The starting design is a nanobody directed at the anti-sigma F factor antagonist of Bacilli. No experiment stands behind these structures or binding outcomes; all are computed predictions.

Target: MHFQLEMVTRETVVIRLFGELDHHAVEQIRAKISAAIFQGTVTTIIWNLEGLSFMDSSGVGLVLGRMRELEAVAGRTILLNPSPTMRKVFQFSGLGPWMMDATEEQAIDRVRGIVNG

Starting design: QLQLQESGPGLVKPSETLSLTCTVSGGSISSSSYFWGWIRQPPGKGLEWIGHIFYGGGTYYNPSLENRVTISVDTSKNQFSLKLSSVTAADTAVYYCARIRINLREGITIDVRGQGTLVTVSS

Modelled complex:
């Protein structure tokens, strides 16, 4: 299990997760992701989960927790290209509205078009 | 070790509200790793999902029931509850509370279920 955090702008981070996202993996990365959010001016998180071979409800909790951390700034969450099984899990978890079938570049472009105010 | 026990009236009159409580022992409902749900089984039929809640997330209901159902949590009592309003004979069923585990290999599974309680809707 490993992850990448890429600050695309001061306000937008792409989080890429690879391997198995279980309780143990979540415990190892949660604080690092939260620290990145709180240190910067992050208002948008783009989750790229295409590299995951496994995820359980701890992975759902990781996403939901970061969404709650963004509430103070009316932040946005995007879940890129979930697999068919991951779609079922996200729909069951109430995350359906945040799924997007797009490349990272397309998702970033949509965020920049919305943020031009 | 973790156990779920349903409690509430076994008989409810038509048009009234069915109210059940699930008491969780041997674990905490404040866990961020599980969903907590209600399912039912009408006589001679399969299991029907009613709804579920994720601690710190939200509540999710079967669309066929959503205008009549409320699921809530009392963390101080380690309990969650079901209210189903305006009941009819069609709501007669064995009602179960459940802890729900999800993962990409198994999908969505009930990993702990209560023993169930029969609720009869009758005059």

Residues are numbered sequentially along each chain, not by an antibody scheme. The binder's CDR3 lies along target residues Phe54 to Ser57, held by backbone hydrogen bonds from Ile102 and Leu104. CDR2 rests against the target helix carrying Gly61 and Leu64, and all three CDRs meet at target Phe92.

Problem: Binder Ile102 packs against target Ser57, Val60, Val89 and Phe92. What does I102W do?

Solution: The predicted effect is strongly negative, with no reliable pose. Tryptophan is probably too large for this mostly hydrophobic pocket. The starting design remains the current lead.

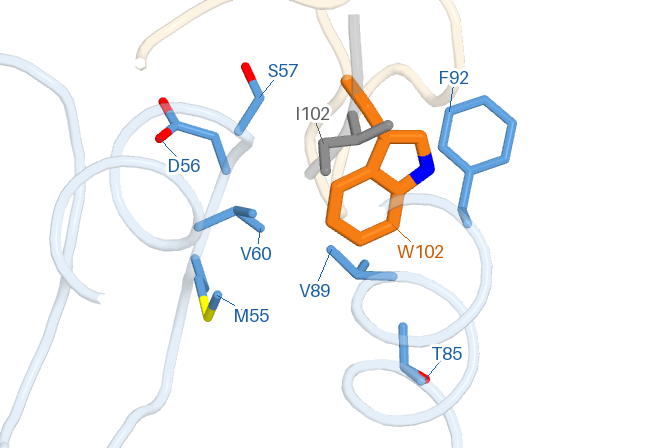
I102W near target Ser57, Val60, Val89 and Phe92, with the old side chain gray, the new one orange and target residues blue. In every panel, a dashed line is a polar contact in that particular model; the text counts only contacts that most of the models share.

Problem: In CDR3, Leu104 touches target Phe54, Met55, Thr85 and Met86, and Ile108 touches target Phe92. How do L104F and I108W fare?

Solution: Their predicted effect is strongly negative, and the current lead stands. The binder cannot be placed with confidence, perhaps because one or both rings crowd the interface.

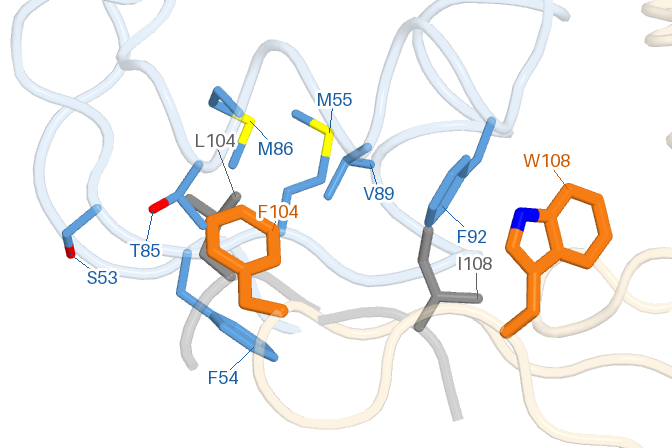
L104F and I108W beside target Phe54, Met55, Met86 and Phe92.

Problem: Gly56 in CDR2 grazes target Arg68, while binder Leu104 reaches target Thr85 and Met86. What follows from G56F with L104A?

Solution: The predicted effect is positive, and this design becomes the current lead. The new Phe56 packs against target Leu64, Gly65 and Arg68. Binder Ala104 gives up leucine's reach but still touches target Phe54 and keeps the backbone bond to Met55. Nearby contacts rearrange, with binder Phe35 and His52 no longer packing against target Phe92. A ring covering the helix at a glycine plausibly supplies the gain, though neither edit is tested alone.

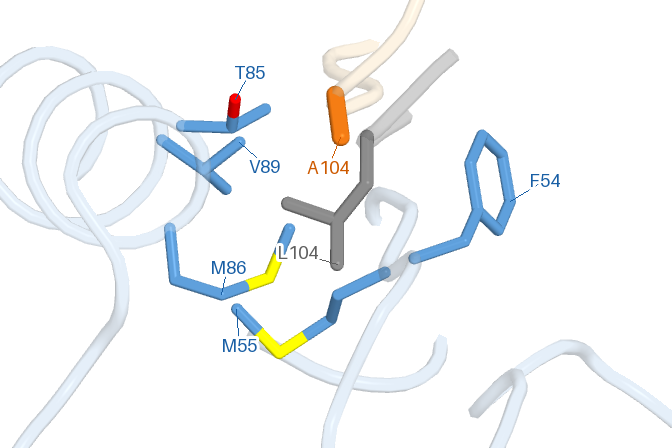
L104A beside target Phe54, Met55, Thr85 and Met86.

Problem: Binder His52 hydrogen-bonds to the backbone of target Phe92, Thr59 skims target Gly94, and Ile102 contacts target Ser57 and Phe92. What about H52M, T59Y and I102H?

Solution: A strongly negative predicted effect leaves the current lead in place. No convincing pose emerges. Losing the His52 bond or putting a polar ring in a hydrophobic pocket could each be responsible.

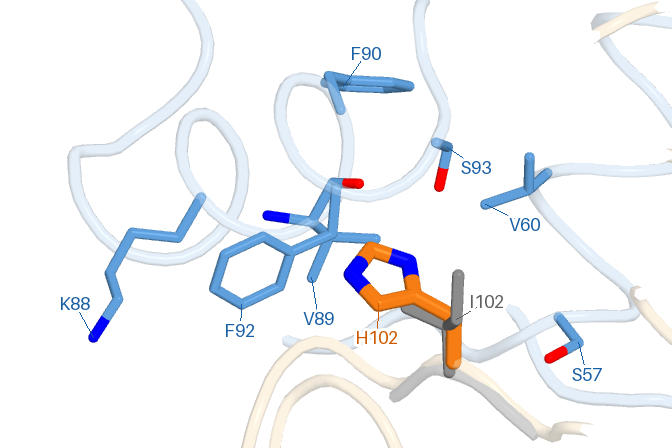
I102H, overlaid on the earlier pose, near target Ser57, Val89 and Phe92.

Problem: Binder Tyr34 and Ile100 lightly touch target Ser57, and Gly107 brushes target Phe92. What happens with Y34Q, I100Y and G107Y?

Solution: The predicted effect is strongly negative, without a dependable pose, and the edits are dropped. Such faint contacts do not explain the loss; these residues may instead support the shape of the loops.

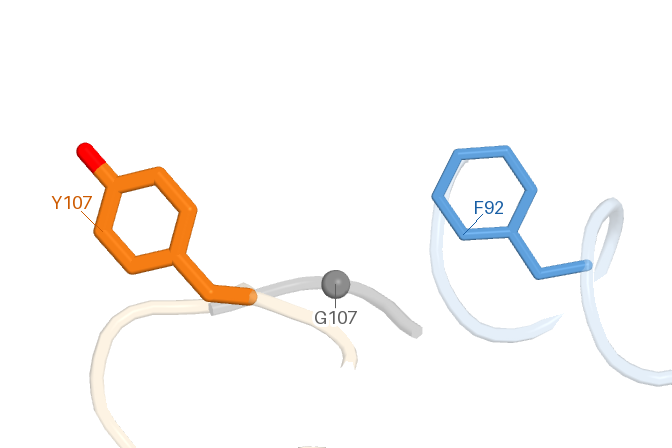
G107Y, overlaid on the earlier pose, beside target Phe92.

Problem: Phe35 in CDR1 rests on target Val60, Leu64 and Ser93, while Arg101 in CDR3 grazes target Ser57. How do F35T and R101T fare?

Solution: Here the predicted effect is negative, and the current lead stays. The pose becomes uncertain, possibly because threonine cannot cover the hydrophobic surface under the phenyl ring.

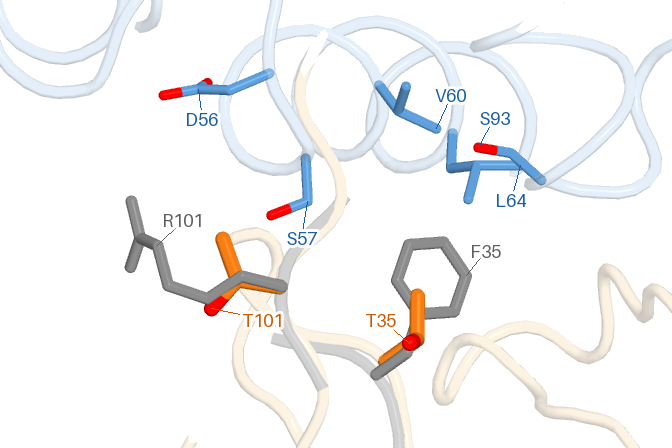
F35T and R101T with target Ser57, Val60, Leu64 and Ser93.

Problem: Binder Phe54 and Phe56 cover the target helix from Gly61 to Arg68, and binder Asn103 lies against target Phe54 and Asp56. What do F54S, F56W and N103Y do?

Solution: They have a strongly negative predicted effect and are not kept. No reliable pose remains. Serine probably uncovers part of the helix, though either enlarged side chain could also interfere.

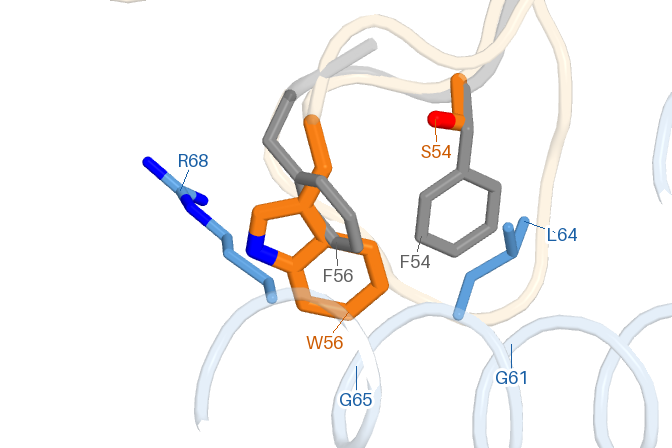
F56W and F54S, overlaid on the earlier pose, near target Gly61, Leu64, Gly65 and Arg68.

Problem: Binder Tyr55 just reaches target Arg68, and Ala104 contacts target Phe54 and Met55. What comes of Y55F with A104L?

Solution: The predicted effect is negative, so the current lead holds. Binder Phe55 makes no lasting contact, while Leu104 adds packing against target Met55, Thr85, Met86 and Val89. The contacts do not explain this result: more packing need not mean a better design.

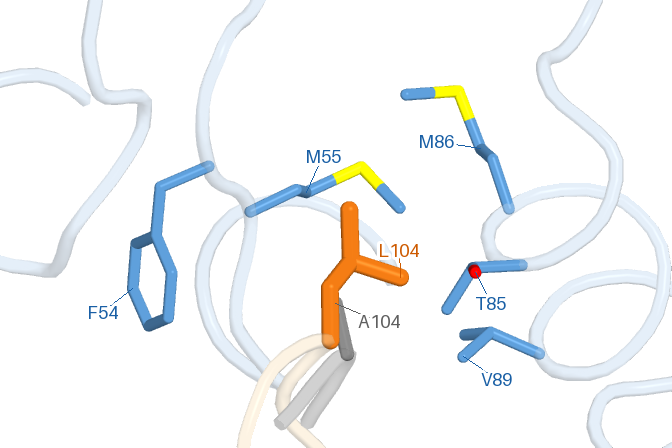
A104L among target Phe54, Met55, Thr85, Met86 and Val89.

Problem: Binder Tyr34 skims target Ser57, binder Phe54 covers target Gly61 and Leu64, and binder Asn103 meets target Phe54 and Asp56. What about Y34S, F54Y and N103F?

Solution: This design is set aside, its predicted effect strongly negative and its pose unresolved. A hydroxyl against the helix or a ring beside target Asp56 might be poorly tolerated.

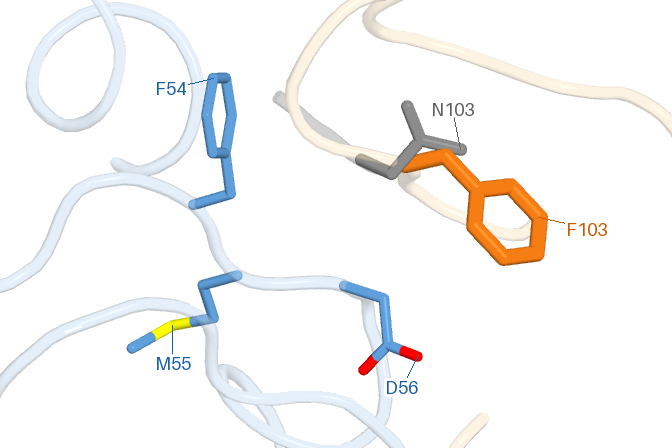
N103F beside target Phe54, Met55 and Asp56.

Problem: Binder Phe35 sits on target Val60, Leu64 and Ser93, and Asn103 on target Phe54 and Asp56. How does F35T fare alongside N103M?

Solution: The predicted effect is strongly negative, with no trustworthy pose, and neither edit is kept. Both designs containing F35T lose ground, which suggests that the ring matters without isolating its role.

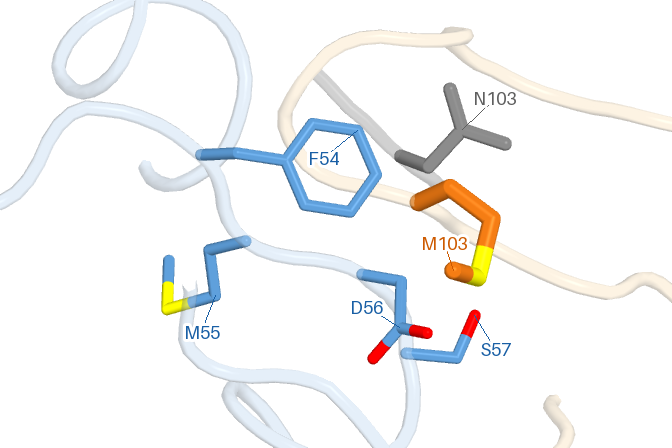
N103M, overlaid on the earlier pose, near target Phe54 and Asp56.

Problem: Gly58 in CDR2 has no stable contact with the target. What does G58F do?

Solution: The predicted effect is strongly positive, making this design the current lead. The new Phe58 packs against target Leu64, Gly94, Leu95 and Trp98. This single edit earns the credit, probably by burying a hydrophobic patch that glycine leaves open. The gain comes even though binder Arg105 loses its salt bridge to target Glu20.

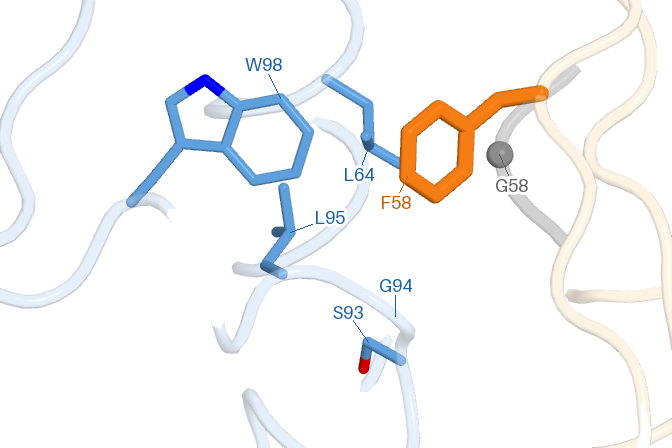
G58F with target Leu64, Gly94, Leu95 and Trp98.

Problem: Binder Ser32 hydrogen-bonds to target Arg30, and Tyr60 lies across target Phe92, Ser93 and Gly94. What follows from S32Y and Y60Q?

Solution: The pair has a negative predicted effect and is dropped. Binder Tyr32 trades the hydrogen bond for packing against target Arg30 and Gly61, while Gln60 only brushes the surface. The new packing apparently fails to repay those losses.

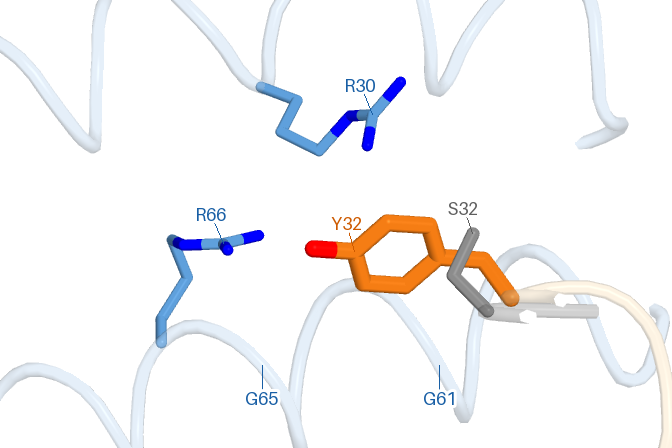
S32Y near target Arg30 and Gly61.

Problem: Ser33 in CDR1 hydrogen-bonds to target His23 and Ser58 and, through its backbone, to target Ser57. What happens with S33T?

Solution: The predicted effect is negative, and serine stays. Binder Thr33 only grazes those partners. Threonine also has a hydroxyl, but its added methyl probably disturbs the bonding geometry.

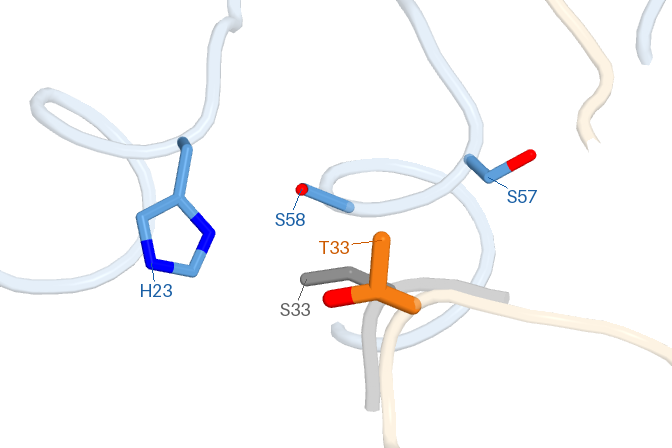
S33T beside target His23, Ser57 and Ser58.

Problem: Binder His52 bonds to the backbone of target Phe92, a residue that binder Gly107 skims, and binder Phe54 covers target Gly61 and Leu64. How do H52Y, F54L and G107N fare?

Solution: With a strongly negative predicted effect and no settled pose, they leave the current lead unchanged. A lost histidine bond or thinner cover over the helix may contribute.

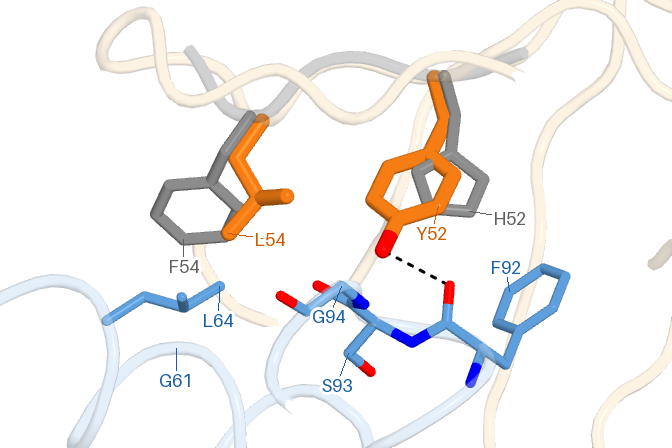
H52Y and F54L with target Gly61, Leu64 and Phe92.

Problem: Binder His52 offers its side-chain hydrogen bond to the target backbone at Phe92. What does H52F do alone?

Solution: Its predicted effect is strongly negative, so histidine stays. Binder Phe52 touches target Ser93 but cannot form the bond, and binder Phe35 and Ile102 lose some packing. Histidine's well-placed polar group seems important, consistent with the methionine and tyrosine designs.

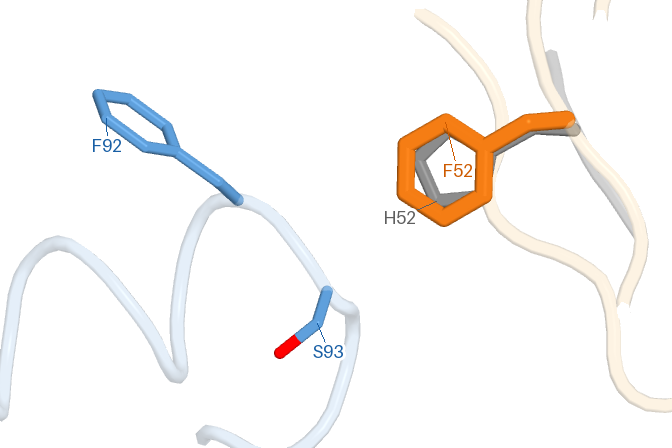
H52F beside target Phe92 and Ser93.

Problem: Binder Ser33 bonds to target His23, Ser57 and Ser58, Arg101 grazes target Ser57, and Ile108 rests on target Phe92. What comes of S33D, R101G and I108V?

Solution: The predicted effect is positive, and all three edits enter the current lead. Each new residue keeps its predecessor's contacts, and binder Arg105 regains its salt bridge to target Glu20. Aspartate may accept hydrogen bonds more strongly, or glycine may let CDR3 settle, but their contributions cannot be separated.

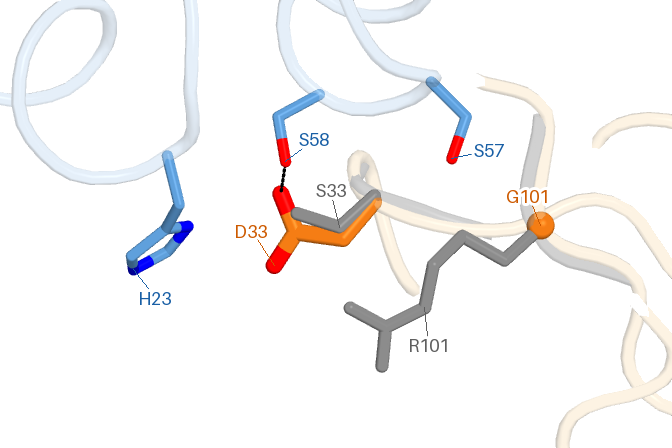
S33D and R101G near target His23, Ser57 and Ser58.

Problem: Binder Phe54 covers target Gly61 and Leu64, Arg105 contacts target Glu20 and Phe54, and Val108 touches target Phe92. What do F54M, R105L and V108W do?

Solution: The predicted effect is strongly negative, and the edits are discarded. The pose shifts: binder Met54 moves to target Ser57, Leu105 merely brushes target Thr85, and Trp108 still touches target Phe92. Lost helix packing, the missing salt bridge and added bulk are all plausible causes.

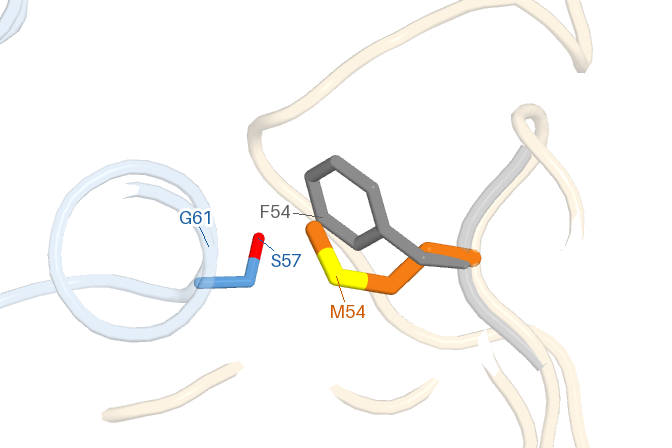
F54M near target Ser57 and Gly61, with the old binder overlaid on the new pose.

The best design overall carries S33D, G56F, G58F, R101G, L104A and I108V. It is predicted to be far better than the start, with a confidently modelled interface.

Final design: QLQLQESGPGLVKPSETLSLTCTVSGGSISSSDYFWGWIRQPPGKGLEWIGHIFYFGFTYYNPSLENRVTISVDTSKNQFSLKLSSVTAADTAVYYCARIGINAREGVTIDVRGQGTLVTVSS

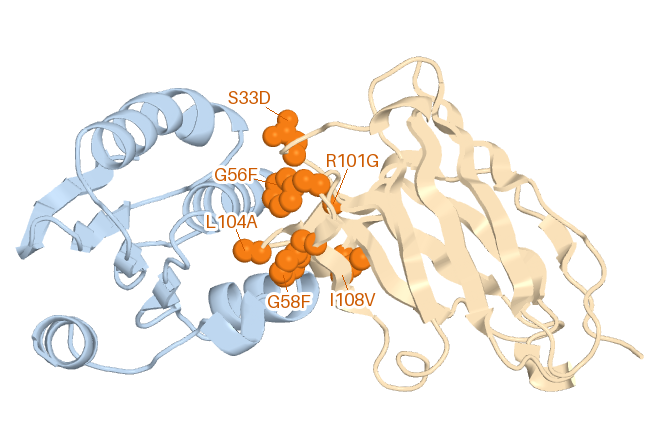
The whole final complex, with the target pale blue, the binder pale orange and side chains that differ from the start as orange spheres.

Against this target, the predictions favor aromatic cover around target Leu64, supplied by phenylalanines at binder positions 35, 54, 56 and 58. The evidence is clearest for Phe58, which also reaches target Leu95 and Trp98. Around target Phe92, they favor binder His52 for its hydrogen bond, Tyr60 for packing, and modest aliphatic side chains at 102 and 108.

The favored CDR3 keeps its backbone bonds to target Met55 and Ser57, with Asn103 alongside, alanine sufficient at 104, and Arg105 facing target Glu20. Binder position 33 suits serine or aspartate, able to bond to target His23 and Ser58.

The predictions argue against threonine at binder position 33, phenylalanine at 52 and tryptophan at 102. Less directly, since those edits come in groups, they discourage removing the interface's existing rings or adding bulky aromatics elsewhere in CDR3.